Engineer: The target is an adhesin from Burkholderiaceae: MKSLLTIALFLLPMVARAEVTSETFCFSSGSEHPINFEMRTYYDSTIKFSSAFVKYQNAKRPIPLVLDNSTSETPSEDASDQETTTWIEVFNGQATGEYEMITQGTQVSSMVYTSKKKNKKTGFVLNTSAMAEGDCKW
The starting antibody Fv, numbered sequentially along each chain, is: VH: EVQLQQSGPELEKPGASVKISCKASGYTFTRYTMNWVKQSNGKSLEWIGNIRPYTDDTSYNQKFKGRATLTVDKSSSTAYMQLKSLTSEDSAVYYCARSVSSLNRLYYWGQGTTLTVSS VL: DIQMTQSPASLSASVGETVTITCRASKNIEWFLAWYQQKQGKSPQLLVYNAKILKEGVPSRFSGSGSGTQFSLKINSLQPEDFGSYYCQHFYDDPITFGGGTKLEIK

Co-folded model of the target and the binder:
Amino acid sequence: MKSLLTIALFLLPMVARAEVTSETFCFSSGSEHPINFEMRTYYDSTIKFSSAFVKYQNAKRPIPLVLDNSTSETPSEDASDQETTTWIEVFNGQATGEYEMITQGTQVSSMVYTSKKKNKKTGFVLNTSAMAEGDCKW
Amino acid sequence: EVQLQQSGPELEKPGASVKISCKASGYTFTRYTMNWVKQSNGKSLEWIGNIRPYTDDTSYNQKFKGRATLTVDKSSSTAYMQLKSLTSEDSAVYYCARSVSSLNRLYYWGQGTTLTVSS
Amino acid sequence: DIQMTQSPASLSASVGETVTITCRASKNIEWFLAWYQQKQGKSPQLLVYNAKILKEGVPSRFSGSGSGTQFSLKINSLQPEDFGSYYCQHFYDDPITFGGGTKLEIK
């Protein structure tokens, strides 16, 4: 009886649940006719893997992103950490652009998209009024 | 801690060439673009160009194209700026400067290298 | 090339005063602007990026503002360590260019 209970405890392994967390960001450009997109990021802490997509307001489907680089730097001993995260946009199997996000502490301080084809930068700001229950409402 | 250590002062004659070094430490040298900036008369700042150390891709301000050459030595984490056909107008302080990303916001600067071109 | 016109070229002020430096771009650069401080005998240091975002560790008495073609750097309650030269710089496209500088001197 004890051996069967011991085997049953080992046959019910301690499930280390893969922790996949996500964050949603609603971004708007600062132009008269703003460009709006949702960025959603995912992190699996078990395999240490990040993924993301962006979904433009009028697009039929999201565009996948590949993590290029994420660095954390403390500019001085008394300052909050600065994180710079760069995502490569992949569209139709090609790298088409780059998203750079900078956070300082808990604040998103920068979001810039650089189009590879047009060699053009577009700046975005966090649009908190568009955020509703984990989605972007435009 | 990011540090950019530049080579010492240079004194050259007109028509000569000079090569200024910038040794980087405290980060992965190949991940970030290195920029070069000229400061004339202790005030005017001009961008010379930049280089991506991983690919050796360069971009130059048209004003310096053909006279300035940007290179890197990845094994020593060192960037170089060579300027040829020197004139007295090239007398200036030259800085290397790195961004935190591919955008040209210059977060980290070397201490500067003074170039004097005298007749 | 985008021209960056900075004013004033020099400014005298006392400790405790508030000063404002302006920068004008020859075309709309949205908010792709940075401000640098250069103390005498030192290299430039980044103060503000994206027109109004303070680099971490920069005192809150500094503030950046503006967008499009008109930008300002404001320094409240000047301290002795704030004297030096200040430069704006766009990063909208290549080549990046700098303003002509503003020398801030103690009165």
């Amino acid at each position: 009886m004890k051996s069967l209970l011991t085997i049953a405890l080992f046959l019910l392994p301690m499930v280390a649940r893969a922790e996949v967390t996500s964050e949603t960001f609603c971004f708007s450009s600062g132009s008269e006719h703003p460009i709006n997109f949702e960025m959603r990021t995912y992190y699996d802490s078990t395999i240490k893997f990040s993924s993301a997509f962006v979904k433009y307001q009028n697009a039929k489907r999201p565009i996948p992103l590949v993590l290029d680089n994420s660095t954390s730097e403390t500019p001085s001993e008394d300052a909050s950490d600065q994180e710079t995260t760069t995502w490569i946009e992949v569209f139709n199997g090609q790298a088409t652009g780059e998203y750079e996000m900078i956070t300082q502490g808990t604040q998103v301080s920068s979001m810039v998209y650089t189009s590879k084809k047009k060699n053009k930068k577009t700046g975005f700001v966090l649009n908190t009024s568009a955020m509703a229950e984990g989605d972007c409402k435009w | 801690e990011v540090q950019l250590q530049q080579s010492g002062p240079e004194l050259e004659k007109p028509g000569a060439s000079v090569k200024i070094s910038c040794k980087a430490s405290g980060y992965t040298f190949t991940r970030y673009t290195m920029n070069w900036v000229k400061q004339s008369n202790g005030k005017s700042l001009e961008w010379i160009g930049n280089i991506r150390p991983y690919t050796d891709d360069t971009s130059y301000n048209q004003k310096f194209k053909g006279r300035a050459t940007l290179t890197v030595d990845k094994s020593s984490s060192t960037a170089y700026m060579q300027l040829k056909s020197l004139t007295s107008e090239d007398s200036a302080v030259y800085y290397c400067a790195r961004s935190v990303s591919s955008l040209n916001r210059l977060y980290y600067w070397g201490q500067g290298t003074t170039l004097t071109v005298s007749s | 090339d985008i021209q960056m016109t900075q004013s004033p070229a020099s400014l005298s002020a006392s400790v405790g005063e508030t000063v404002t430096i302006t920068c004008r771009a020859s075309k709309n650069i949205e908010w792709f602007l940075a401000w640098y401080q250069q103390k005498q005998g030192k290299s430039p240091q980044l103060l503000v990026y994206n027109a109004k975002i303070l680099k971490e560790g920069v005192p809150s008495r500094f503030s950046g503002s503006g967008s499009g073609t008109q930008f300002s750097l404001k320094i409240n309650s000047l301290q002795p360590e704030d004297f030096g030269s200040y430069y704006c710089q766009h990063f909208y496209d290549d080549p990046i260019t700098f303003g002509g500088g503003t020398k801030l001197e103690i009165k």

Analyst: Every structure and binding outcome here is predicted from a modeled interface, not measured.

Engineer: What is the expected effect of lysine in place of VL Tyr49 and serine in place of VL Phe91?

Analyst: They are expected to diminish binding. Framework Tyr49 lies against target Ile102 and hydrogen-bonds to Gln104 and Ser109, while Phe91 only grazes target Lys121. The mutant has no reliable pose, but losing the tyrosine is a plausible cost.

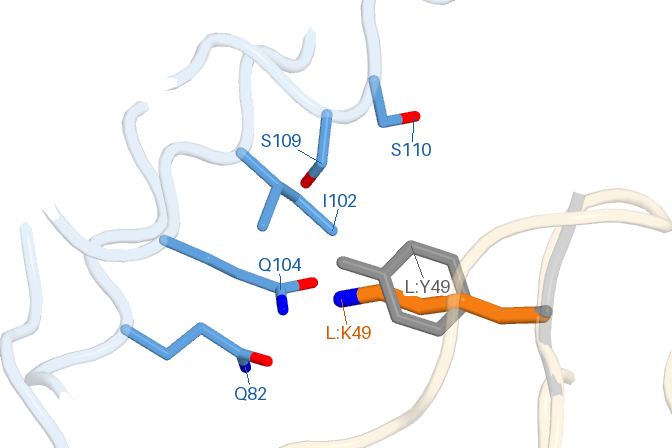
Lysine in place of VL Tyr49, overlaid on the earlier pose near target Ile102, Gln104 and Ser109, with the old side chain gray, the new orange and target residues blue. Dashes in these pictures mark polar contacts in a single prediction; the description keeps to bonds found in a majority of the models.

Engineer: Does the mutant with serine in place of VH Leu103 and arginine in place of VH Tyr107 outperform the running best?

Analyst: No, it is predicted to underperform, and its placement is uncertain. In CDR-H3, Leu103 rests against target Glu100, Val112 and Lys121, and Tyr107 brushes Gln82 and Ile102. Serine may offer too little nonpolar surface.

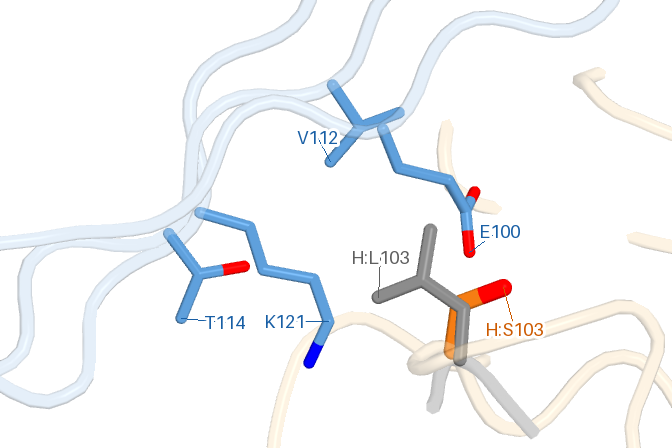
Serine in place of VH Leu103, with target Glu100, Val112 and Lys121.

Engineer: Do leucine in place of VL Glu30 and threonine in place of VL Phe32 leave affinity intact?

Analyst: No, predicted affinity drops. In CDR-L1, Phe32 covers target Val112 and Lys121 through Gly123, which Glu30 just reaches. Threonine may be too small or polar here, though no dependable pose shows this.

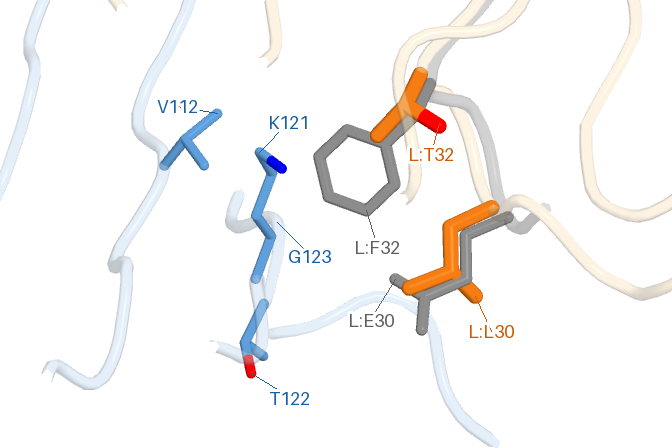
Leucine in place of VL Glu30 and threonine in place of VL Phe32, overlaid on the earlier pose near target Val112 and Lys121 through Gly123.

Engineer: Would tryptophan in place of VH Leu103, aspartate in place of VL Asn50 and phenylalanine in place of VL Lys55 be a gain or a loss?

Analyst: A predicted loss, with no settled pose. Tryptophan may crowd the leucine's site, and aspartate could disturb Asn50's hydrogen bond to target Ser110. Lys55 has no lasting contact to lose.

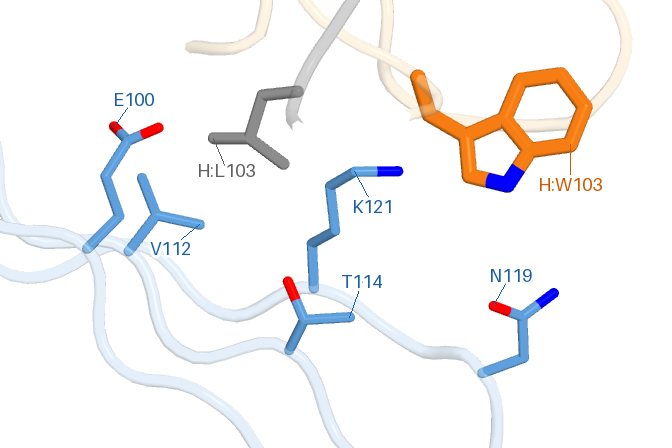
Tryptophan in place of VH Leu103, overlaid on the earlier pose near target Glu100, Val112 and Lys121.

Engineer: How would you classify binding with threonine in place of VH Val100 and lysine in place of VL Tyr92?

Analyst: Increased, by prediction, so this becomes the running best. Val100 only skims target Thr84, whereas the similarly sized threonine has a hydroxyl and bonds to target Glu100. Tyr92 grazes target Lys121, while Lys92 hydrogen-bonds to it through the backbone. Either change could outweigh the contacts lost elsewhere, VL Phe32 with target Thr122 and VL Glu56 with target Gln104.

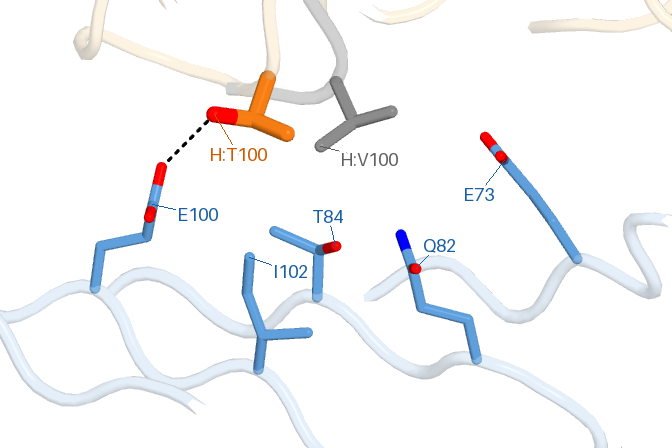
Threonine in place of VH Val100, with target Thr84 and Glu100.

Engineer: What should I expect from valine in place of VL Glu30, leucine in place of VL Ile53 and arginine in place of VL Asp93?

Analyst: Greatly diminished predicted binding, without a trustworthy pose. Glu30 lightly touches target Lys121, Ile53 skims Gln104 and Ser109, and Asp93 holds no steady contact. Such marginal contacts do not explain so large a fall.

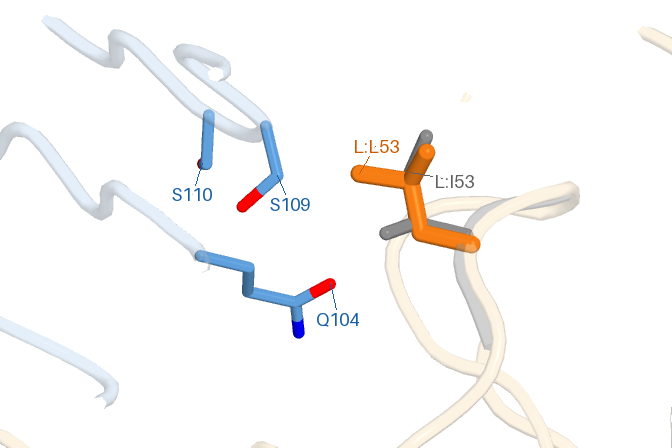
Leucine in place of VL Ile53, overlaid on the earlier pose near target Gln104 and Ser109.

Engineer: Do leucine in place of VH Ser101 and threonine in place of VH Ser102 beat the running best?

Analyst: No, the mutant is predicted to underperform badly. Ser101 hydrogen-bonds to target Glu100, and Ser102 sits at the edge of Glu98 and Glu100. The new arrangement is uncertain, but leucine's side chain cannot hydrogen-bond, and both changes add bulk.

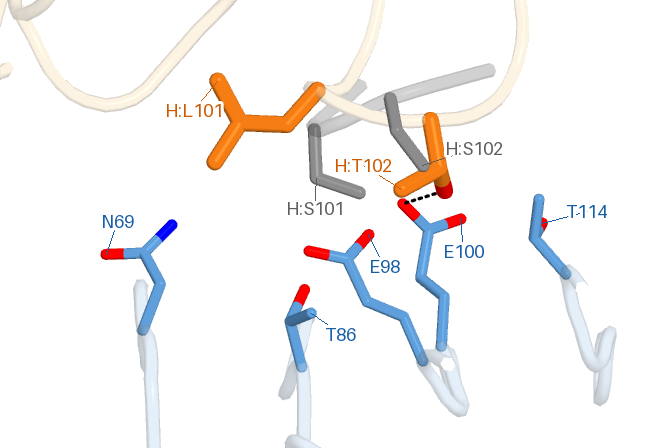
Leucine in place of VH Ser101 and threonine in place of VH Ser102, with target Glu98 and Glu100.

Engineer: Is affinity preserved with glutamine in place of VH Arg105, serine in place of VL Tyr49 and glutamine in place of VL Leu54?

Analyst: No, predicted affinity drops sharply, and no clear pose emerges. Arg105 forms a salt bridge with target Glu100 and bonds to Ser110, and neutral glutamine cannot keep that charge pairing. Serine probably cannot match Tyr49's reach to target Gln104 and Ser109. Leu54 bonds to Gln104 through the backbone, so its side chain's role is less clear.

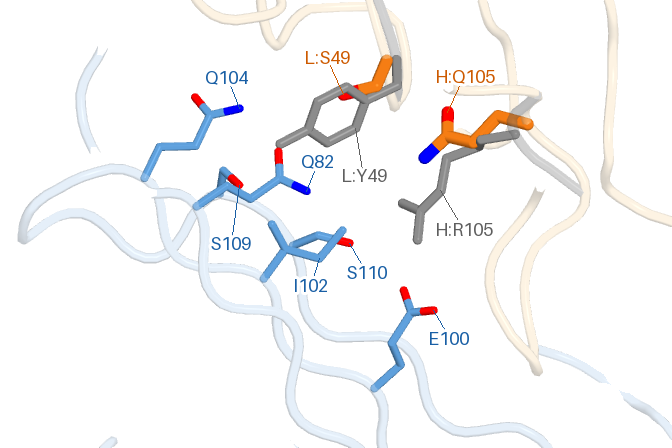
Glutamine in place of VH Arg105 and serine in place of VL Tyr49, overlaid on the earlier pose near target Glu100, Gln104, Ser109 and Ser110.

Engineer: Are glutamate in place of VH Ser101 and glycine in place of VL Lys92 a gain or a loss?

Analyst: A large predicted loss. With the pose unresolved, I can only infer that a longer, acidic side chain clashes with target Glu100, the serine's partner. Glycine may also loosen the CDR-L3 backbone that bonds to target Lys121.

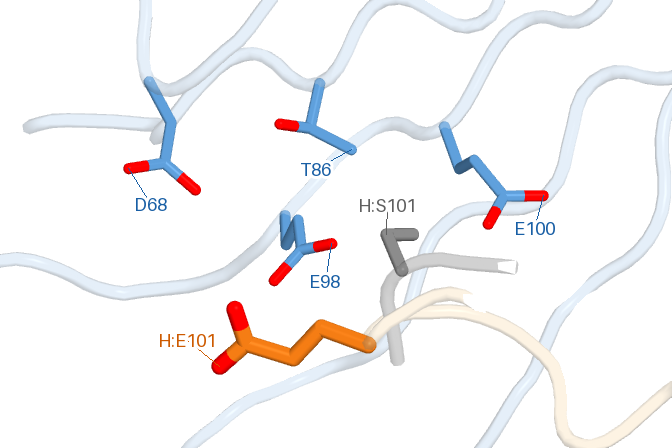
Glutamate in place of VH Ser101, overlaid on the earlier pose near target Glu98 and Glu100.

Engineer: Is binding increased, decreased or unchanged with lysine in place of VH Arg31, valine in place of VH Leu103 and isoleucine in place of VL Trp31?

Analyst: Increased in the prediction, and all three carry forward. Lys31 keeps the arginine's salt bridge to target Asp68 and contact with Asn69, adding a bond to Asp68's backbone. Val103 retains target Glu100 and Val112 but leaves Lys121, while Ile31 gives up the tryptophan's contacts with Val112 and Gly123. VH Ser102 now meets target Thr114, and VL Phe32 regains Thr122. Smaller side chains may let the loops settle closer.

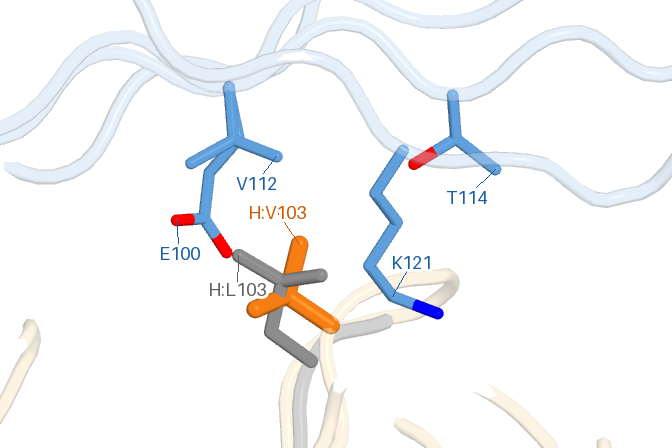
Valine in place of VH Leu103, with target Glu100, Val112 and Lys121.

Engineer: What effect is expected from arginine in place of VH Tyr108 and isoleucine in place of VL Glu30?

Analyst: Binding is expected to diminish. Tyr108 leans on target Glu73 and hydrogen-bonds to it, but arginine makes no stable contact despite its complementary charge. Ile30 loses the glutamate's light touch on target Lys121 and Gly123. VH Arg98's salt bridge to Glu73 and VH Tyr107's bond to target Gln82 also vanish, apparently outweighing new contacts from VH Ser102 and VL Glu56.

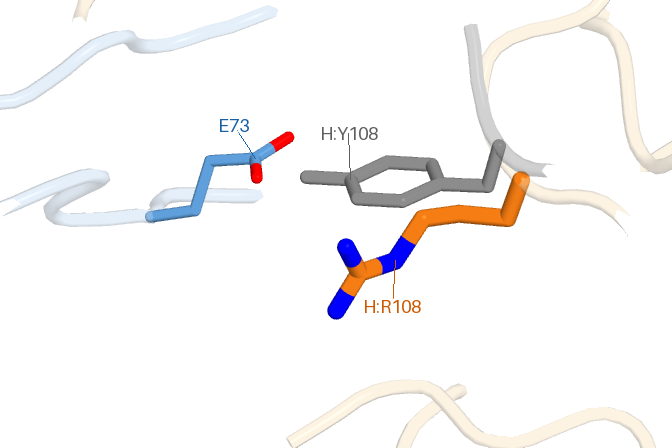
Arginine in place of VH Tyr108, with target Glu73.

Engineer: Does tyrosine in place of both VH Ser101 and VL Glu30, with arginine in place of VL Glu56, outperform the running best?

Analyst: No, it is predicted to fall far short, with no reliable placement. Ser101 now just reaches target Glu98, and a ring may not fit there. Glu30's contacts are slight, but Glu56 lies against target Ala79 and Ser80 and accepts a hydrogen bond from Ser80's backbone, which arginine's side chain cannot do.

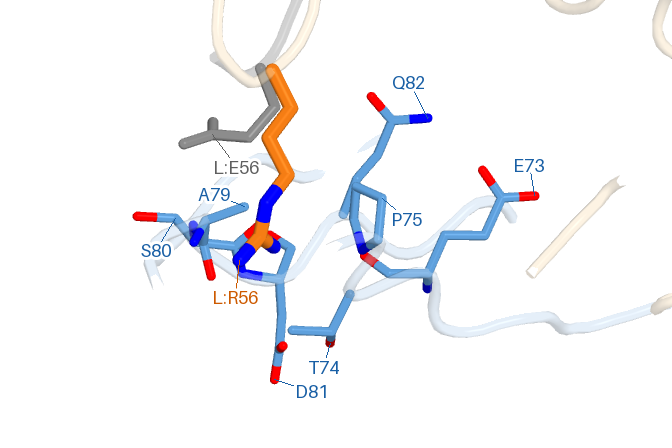
Arginine in place of VL Glu56, overlaid on the earlier pose near target Ala79 and Ser80.

Engineer: Do phenylalanine in place of VH Ser101 and arginine in place of VL Phe91 leave affinity intact?

Analyst: No, predicted affinity falls steeply, and the pose is indeterminate. Phenylalanine again puts bulk beside target Glu98, and arginine could bring like charge near target Lys121, which Phe91 grazes.

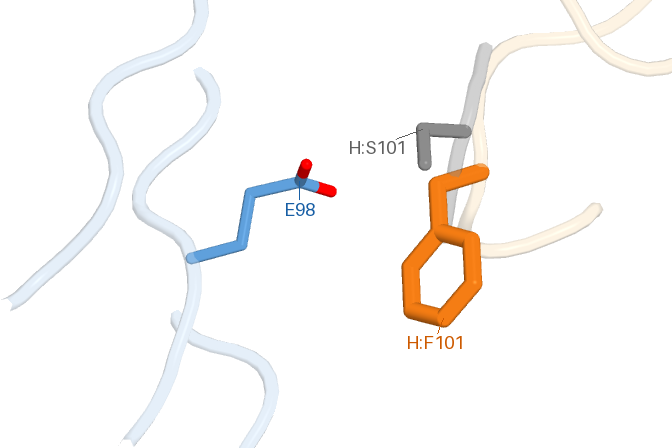
Phenylalanine in place of VH Ser101, overlaid on the earlier pose near target Glu98.

Engineer: Would glycine in place of VH Tyr54 and leucine in place of VL Glu56 be a gain or a loss?

Analyst: A predicted gain, giving a new running best. Leu56 trades the glutamate's contacts at target Ala79 and Ser80 for packing against Pro75, Asp81, Gln82 and Gln104, so a neutral side chain may suit this acidic loop. VH position 54 has no steady contact either way, yet nearby VH Arg52 gains a salt bridge to target Glu98. Either change could be responsible.

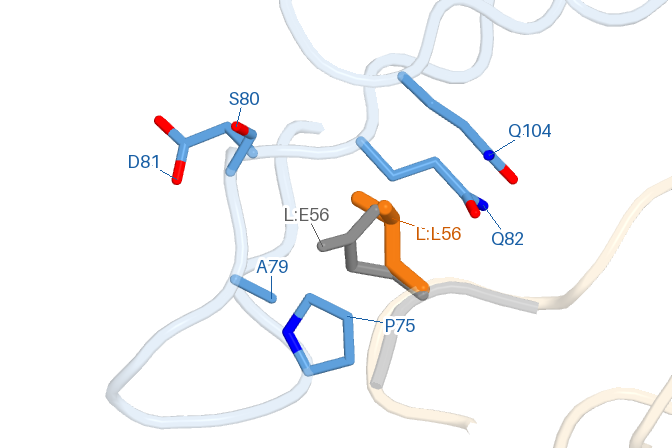
Leucine in place of VL Glu56, with target Pro75, Asp81, Gln82 and Gln104.

Engineer: How would you classify binding with histidine in place of VH Tyr32 and leucine in place of VL Phe32?

Analyst: Predicted to increase, and both are kept. His32 preserves the tyrosine's hydrogen bond and packing at target Thr71 but lets go of Asn69. Leu32 keeps only target Lys121 from the phenylalanine's broad patch. Meanwhile VH Val103 reaches target Lys121, VH Tyr107 settles against Gln82, and VL Glu30 bonds to Gly123's backbone, suggesting that the benefit lies in how the neighbors fit.

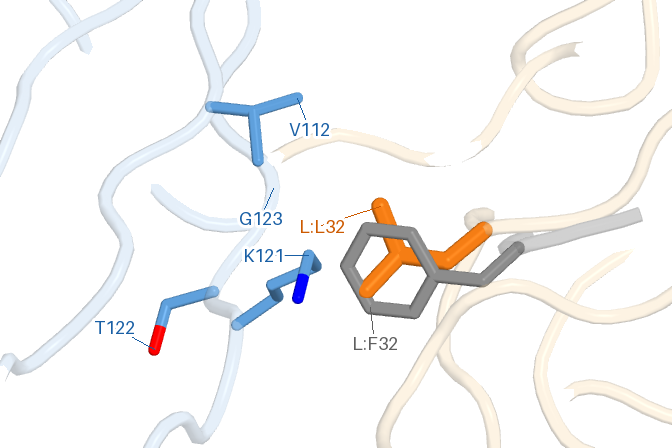
Leucine in place of VL Phe32, with target Val112 and Lys121 through Gly123.

Engineer: Which design is best overall?

Analyst: That mutant, which has a confidently modeled interface and is predicted to bind far better than the start: VH: EVQLQQSGPELEKPGASVKISCKASGYTFTKHTMNWVKQSNGKSLEWIGNIRPGTDDTSYNQKFKGRATLTVDKSSSTAYMQLKSLTSEDSAVYYCARSTSSVNRLYYWGQGTTLTVSS VL: DIQMTQSPASLSASVGETVTITCRASKNIEILLAWYQQKQGKSPQLLVYNAKILKLGVPSRFSGSGSGTQFSLKINSLQPEDFGSYYCQHFKDDPITFGGGTKLEIK

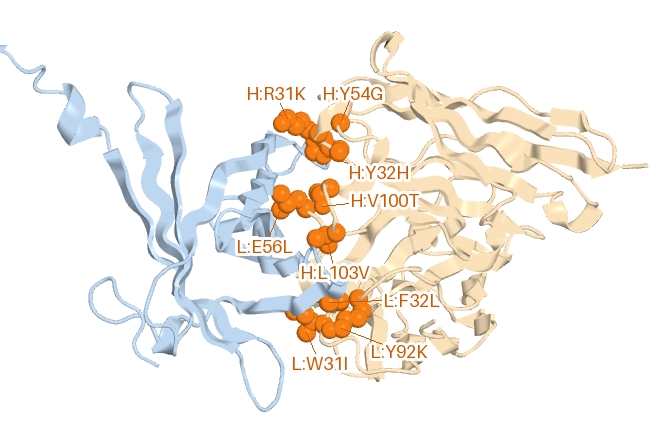
The whole final complex, with the target pale blue, the binder pale orange and side chains that differ from the start as orange spheres.

Engineer: What does this target want from a binder?

Analyst: The predictions favor small hydroxyl side chains at VH 100 to 102 against target Glu98 and Glu100, flanked by VH Arg52 and Arg105. Target Glu73 takes VH Arg98 and Tyr108, while target Asp68, Asn69 and Thr71 suit VH Lys31 and His32. Moderate nonpolar side chains fit at VH 103 and VL 32 near target Lys121, and at VL 56 near target Pro75. VL Tyr49 and Asn50 supply hydrogen bonds to target Gln104, Ser109 and Ser110, and VL Lys92 bonds to Lys121's backbone.

They disfavor enlarging VH Ser101, putting serine or tryptophan at VH 103, and replacing VH Arg105, VH Tyr108 or VL Tyr49, Glu30 or Phe91. Every mutant combines changes, however, so each preference at a single position remains an inference.